# An antibody Fv against a cubilin CUB domain, mutation by mutation

The starting design was an antibody Fv that sat across the strands and neighbouring loops of a CUB domain from human cubilin, with both chains in contact. Nothing here was measured: all structures and outcomes are computed predictions.

Target: CGGIQIGDSGVITSPNYPNAYDSLTHCSSLLEAPQGHTITLTFSDFDIEPHTTCAWDSVTVRNGGSPESPIIGQYCGNSNPRTIQSGSNQLVVTFNSDHSLQGGGFYATWNTQ

Starting Fv: VH: QVQLQESGPGLVKPSETLSLTCTVSGFSVSEYDHHWVRQAPGKGLEWLGVIYYDGDTLYNTPFTSRLTISVDTSKNQFSLKLSSVTAADTAVYYCARGKAMRQSHWGQGTLVTVSS VL: EIVLTQSPDFQSVTPKEKVTITCRASQSIIENLHWYQQKPDQSPKLLIKHVKFLESGIPSRFSGSGSGTDFTLTINSLEAEDAATYYCQQGLGDRLTFGQGTKLEIK

Co-folded model of the target and the binder:
Amino acid sequence: CGGIQIGDSGVITSPNYPNAYDSLTHCSSLLEAPQGHTITLTFSDFDIEPHTTCAWDSVTVRNGGSPESPIIGQYCGNSNPRTIQSGSNQLVVTFNSDHSLQGGGFYATWNTQ
Amino acid sequence: QVQLQESGPGLVKPSETLSLTCTVSGFSVSEYDHHWVRQAPGKGLEWLGVIYYDGDTLYNTPFTSRLTISVDTSKNQFSLKLSSVTAADTAVYYCARGKAMRQSHWGQGTLVTVSS
Amino acid sequence: EIVLTQSPDFQSVTPKEKVTITCRASQSIIENLHWYQQKPDQSPKLLIKHVKFLESGIPSRFSGSGSGTDFTLTINSLEAEDAATYYCQQGLGDRLTFGQGTKLEIK
């Protein structure tokens, strides 16, 4: 988790995956495909502390390369988010955890369209 | 304790519909994605399809015209219907709990024989 | 359609030996590859997810490696209870496929 990935594909995970993530963690991953391409993001493991509004722990996906980019979705709980398609050549994936219980985290792959 | 159990008729006549139910316990059926996988006698594993937690389905290409997977949240069950069966559909049928396109927990399997 | 080809189809093995099973994908699946064990007359069991991460309760003699198109399951110091059929499985995109299986028997 964290940093910038430029290319055709890659893997992003929560910190410590496959072990539980730490409390009070914040990391953002920027994914960048070639210009003119879009990104497919697929979660193949997801176990984030559940909350009705994801106010405690969450994964937030934004369409674009900045923290001000439009949100595609915000996710927590035990259900893997459905596959996400970007509207651009960039996605930002942000993980946050609070001081509460840890989950097993997430594992996601991305590739270009 | 996570458990899945297949149930349904062990014998189905050709051209009829094979119908199976998977009863789950230890979790709500609506929390996970759910798969059906079959194995013909002496053969490998064949994925049939998945129903996602949100109710969307995805079926393996050979089965798209014959297969229906559905969920009954009130009974904590999900089901398989395979229409127009032939002897080639004779197999052990497994239900499984998934994480997207991976199975994490499997039922014991139930043999279904298609015979006149 | 992504085809997974395992090698070998069958192997007769002696306890304590190192065993290697390969899985080759017809196109890159990145790291979306999982390994299952099926003992005689039992349901499949997940051993390894995402190439290399052992499921809880799986002995450390099992390990996995690879990326892209070529993947390996290794059993260091085989034990008698490891006699089983092993399947690789991919889930990239909107279709799930299994390899044809590799059967291990104890000599």

Numbering runs sequentially along each chain and follows no antibody scheme. Binder residues are marked heavy or light; unmarked residues are cubilin's.

The heavy CDR-H1 and CDR-H2 loops faced the target loop around S79 and R82, where heavy D54 and D56 paired with the arginine. In the middle, heavy R102 and light K49 formed salt bridges with D45. The light chain also covered Y107 and T109 on a strand, and Y17 and P18 in a loop.

## The central strand and its flanks

The first candidate combined heavy Y52W, M101A and R102K. Heavy Y52 had rested against R82, heavy M101 had no steady partner, and heavy R102 had held both D45 and the S44 backbone. This form was predicted to grip the target about as tightly as the start, which remained the parent. The tryptophan and lysine kept their predecessors' contacts, while the alanine only grazed F43 and S44. Heavy D54 lost its salt bridge and heavy Y32 picked up N78, so gains and losses may have cancelled.

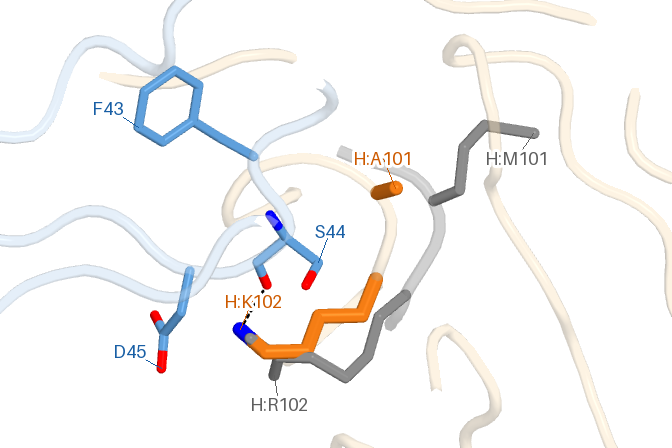
Heavy R102K and M101A beside F43, S44 and D45, with old side chains gray, new ones orange and target residues blue. Each close-up shows one of several predicted models, with close polar atoms joined by dashes; a bond that most other predictions lack is treated as absent in the text.

Next came heavy E31K, Y52Q and K99H. The heavy E31 backbone had hydrogen-bonded to S79, heavy Y52 had leaned on R82, and heavy K99 had touched N80 while bonding to the F46 and N78 backbones. Versus the parent, this candidate was predicted to bind worse, and it was dropped. The glutamine bonded to R82, but the other two new residues hardly reached the target. Histidine is shorter than lysine and mostly neutral, which could explain the missing bonds to F46 and N78.

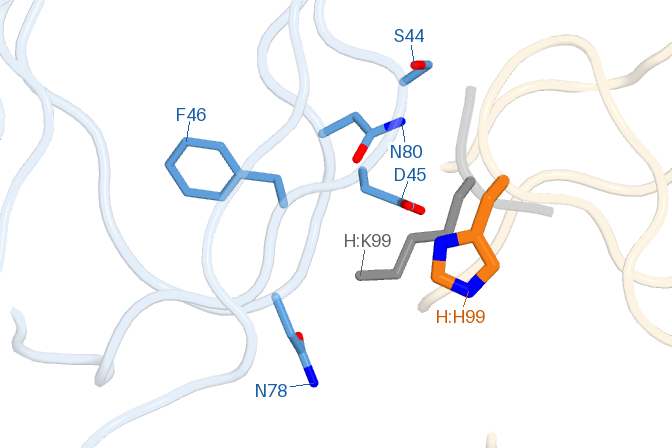
Heavy K99H with target S44, D45, F46, N78 and N80.

Heavy D33N was tried with light E31I and L92Q. Light E31 had touched V11 and hydrogen-bonded to Y107; heavy D33 had only brushed N80, as light L92 had T109 and N111. In this variant, predicted recognition was far poorer, so the parent stayed. No reliable pose emerged, leaving no contacts to explain the drop.

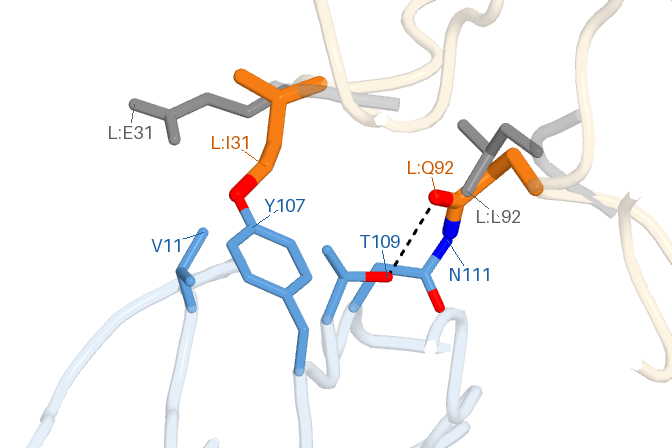
Light E31I and L92Q with target V11, Y107, T109 and N111.

Another candidate joined heavy Y52W and A100G to light G91N. The old tyrosine had lain against R82 and the alanine against N80, while the glycine had no lasting contact. With these mutations introduced, binding was expected to improve, and this became the parent. Heavy W52 kept R82 and added a hydrogen bond to the N80 backbone. Heavy G100 and light N91 skimmed the surface around S44, and heavy D33 gained S79. Glycine may have let CDR-H3 settle differently, but no mutation can be credited alone.

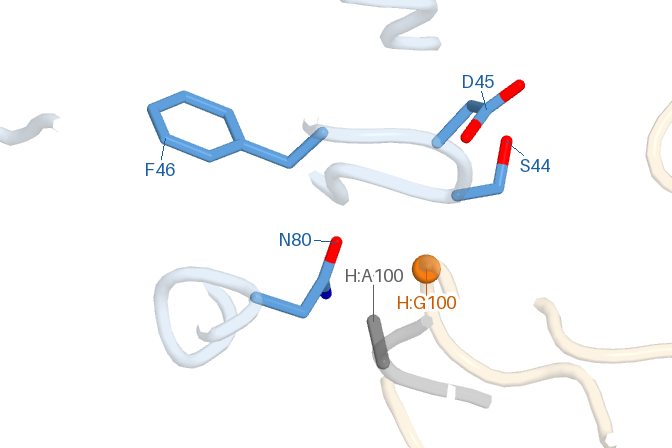
Heavy A100G near target S44, D45, F46 and N80, with the old binder laid onto the new pose.

Heavy R102K was then tested alone, replacing the arginine that held D45 and the S44 backbone. In its presence, modelled binding appeared enhanced, and it was carried forward. Lysine made the same interactions, so its own contacts did not explain the gain. Nearby, light N91 settled against S44 and light N32 lost a bond to it, suggesting a small rearrangement around the slimmer side chain.

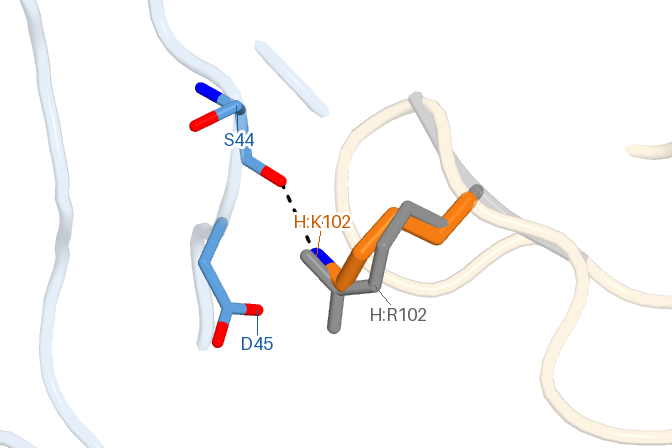
Heavy R102K beside target S44 and D45.

## The second and third CDRs

Heavy Y53G came with light V51A and F53I. Heavy Y53 had rested on S79 and light F53 on Y17 and P18; light V51 had no regular partner. This form was predicted to grip slightly more tightly and became the parent. Light I53 covered the same residues, so a ring seemed unnecessary there. The backbones of heavy G53 and E31 bonded to S79, perhaps because removing the tyrosine allowed a closer approach. In exchange, heavy D33 lost S79 and heavy K102 lost its salt bridge.

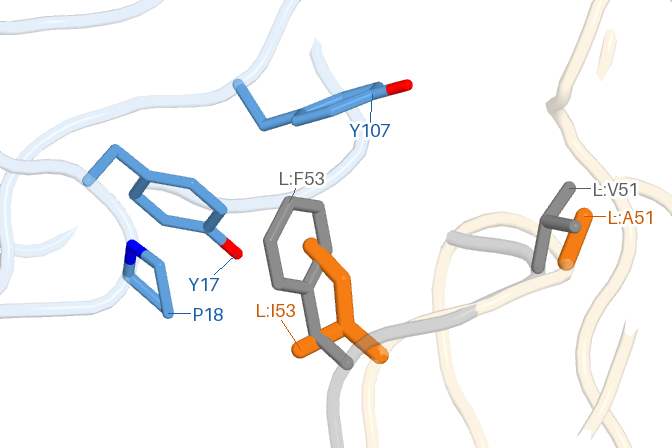
Light F53I and V51A with target Y17, P18 and Y107.

Heavy D33N, K99R and M101A followed. In this parent, heavy D33 bonded to the N80 backbone, heavy K99 paired with D45, and heavy M101 lay against N80. Compared with it, the candidate was computed to bind worse and was set aside. Yet the asparagine bonded to N80, the arginine bridged D45 and D47, and the alanine made a backbone bond with S44. Heavy E31 and G53 both lost their bonds to S79, which may have outweighed the added salt bridges.

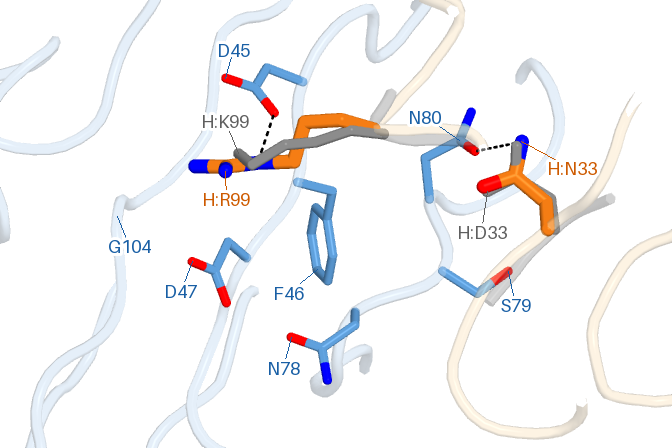
Heavy K99R and D33N among target residues including D45, D47, S79 and N80.

The reversions heavy W52Y and K102R were paired with light G93Y. Heavy W52 had contacted N80 and R82, heavy K102 the S44 backbone, and the light G93 backbone T42. Predicted recognition in this variant was intact but no better, so the parent stood. Light Y93 kept T42 and reached T40, N111 and Q113, and the arginine regained D45, while heavy Y52 lacked the bond to N80. The effects may have offset one another.

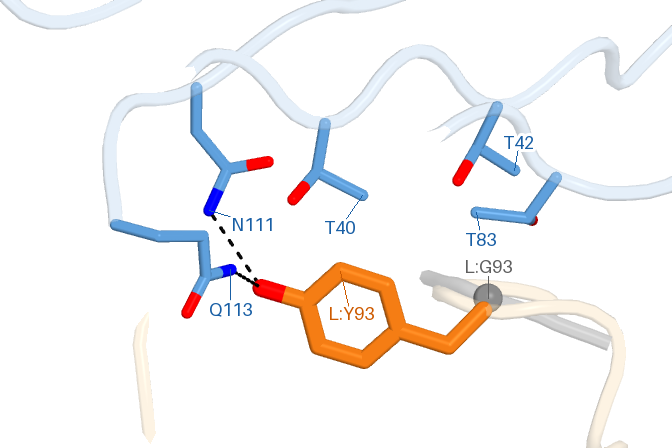
Light G93Y with target T40, T42, T83, N111 and Q113.

Heavy G100N and K102L were combined with light H50K. Heavy G100 had skimmed F43 through F46 and N80, and heavy K102 had bonded to the S44 backbone. Light H50 had nestled among Y17, S44 and Y107, hydrogen-bonding to the first two. Once these were introduced, binding was expected to weaken sharply, and none was kept. There was no dependable pose to inspect, though crowding at the former glycine and loss of the bonds to S44 were both plausible causes.

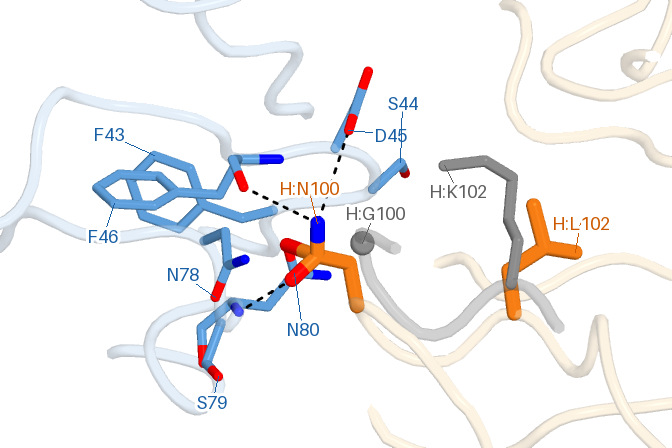
Heavy G100N and K102L with target F43 through F46 and N78 through N80.

## Around the N78 to T83 loop

The next set was heavy Y32S and W52N with light N91L. Heavy Y32 had lain against N78, heavy W52 had held N80 and R82, and light N91 had grazed T42 through S44. With these present, computed binding appeared greatly diminished, and the parent was retained. The leucine rested on S44, but the serine and asparagine scarcely met the loop, and heavy D54 lost its bridge to R82. Small polar side chains probably could not replace the broad surfaces of the rings.

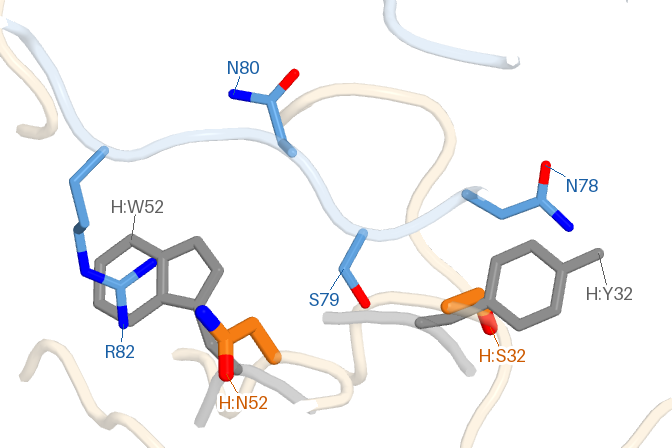
Heavy W52N and Y32S beside target N78, S79, N80 and R82.

Heavy Y32L and D56Q were tried with light D94Q. Heavy Y32 had covered N78, heavy D56 had paired with R82, and light D94 had touched R82 and bonded to T83. This form was predicted to grip far less tightly and was discarded. It could not be placed with confidence, so any reason is tentative, but removing two negative charges beside an arginine was a likely cost.

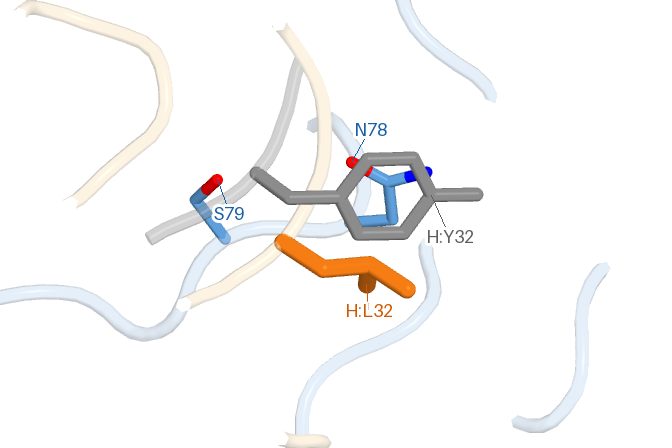
Heavy Y32L with target N78 and S79.

Heavy E31T and D54Q came with light I53E. Heavy E31 had shared a backbone bond with S79, heavy D54 had bridged to R82, and light I53 had covered Y17 and P18. Against the parent, this candidate was predicted to bind worse and went no further. The threonine touched N78, the glutamine let go of R82, and the glutamate kept only P18. The lost charge pair and a carboxylate on a largely nonpolar patch could each have contributed.

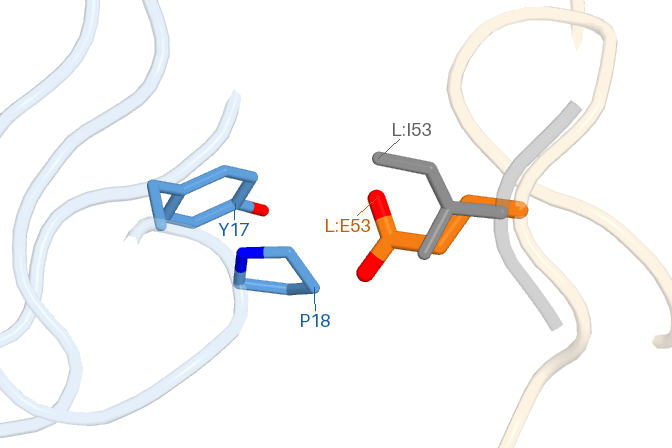
Light I53E beside target Y17 and P18.

## The first CDRs and their neighbours

Light N32L alone replaced an asparagine that had touched and hydrogen-bonded to T109. In this variant, predicted recognition was essentially unchanged, and the parent stayed. Leucine lay against T42, Y107 and T109, so wider packing apparently made up for the hydrogen bond.

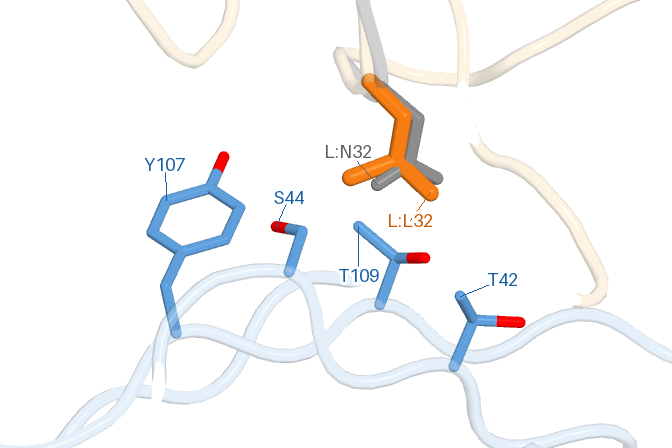
Light N32L with target T42, S44, Y107 and T109.

Heavy D33T, W52Q and K99R were also combined. Heavy D33 and W52 had both bonded to the N80 backbone, the tryptophan had covered R82, and heavy K99 had paired with D45. With these introduced, binding was expected to weaken greatly, and they were rejected. The glutamine kept the N80 bond but left R82, the threonine made only glancing contact, and the arginine's salt bridge went to D47. Heavy D54 also lost its bridge, so a looser hold on R82 may have mattered.

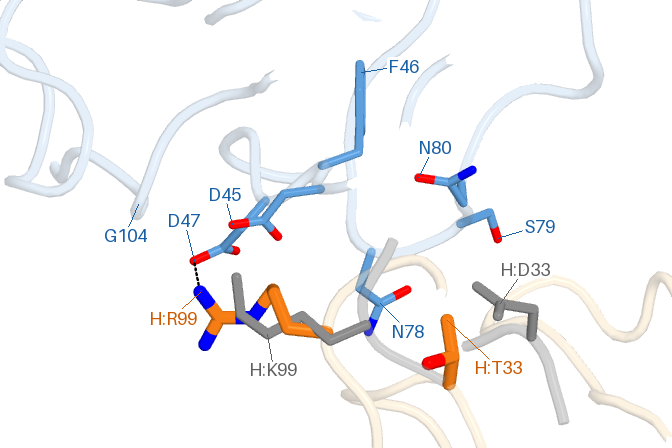
Heavy K99R and D33T among target residues including D45, D47, N78 and N80.

## The whole interface

The best design carried heavy Y52W, Y53G, A100G and R102K with light V51A, F53I and G91N. It was predicted to bind far better than the start, and its interface was modelled with confidence.

Final Fv: VH: QVQLQESGPGLVKPSETLSLTCTVSGFSVSEYDHHWVRQAPGKGLEWLGVIWGDGDTLYNTPFTSRLTISVDTSKNQFSLKLSSVTAADTAVYYCARGKGMKQSHWGQGTLVTVSS VL: EIVLTQSPDFQSVTPKEKVTITCRASQSIIENLHWYQQKPDQSPKLLIKHAKILESGIPSRFSGSGSGTDFTLTINSLEAEDAATYYCQQNLGDRLTFGQGTKLEIK

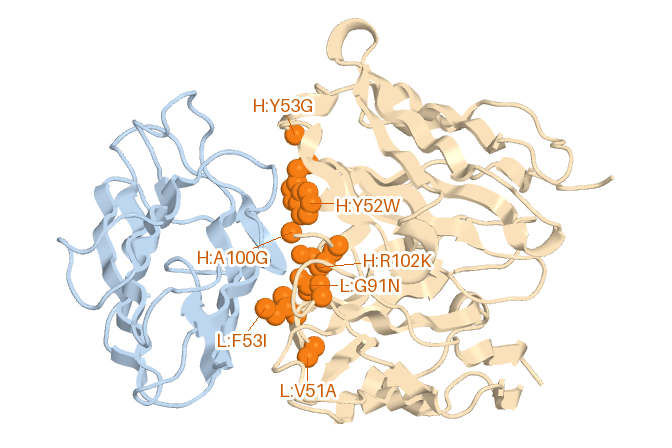
The final complex, with cubilin pale blue, the binder pale orange and side chains that differ from the start as orange spheres.

At the N78 to T83 loop, the predictions favored aromatic residues at heavy 32 and 52, backbone hydrogen bonds to S79, and acids around R82 at heavy 54, heavy 56 and light 94. Near S44 and D45, they favored lysines at heavy 99 and 102 and glycine at heavy 100, alongside the retained light K49 and H50. Y17 and P18 suited a hydrophobic residue at light 53, while light 32 accepted asparagine or leucine.

The predictions argued against polar amides at heavy 52, neutralizing the acids around R82, and replacing heavy D33 or K99, even conservatively. Those warnings all came from combined mutations, so they point to sensitive regions more firmly than to single residues.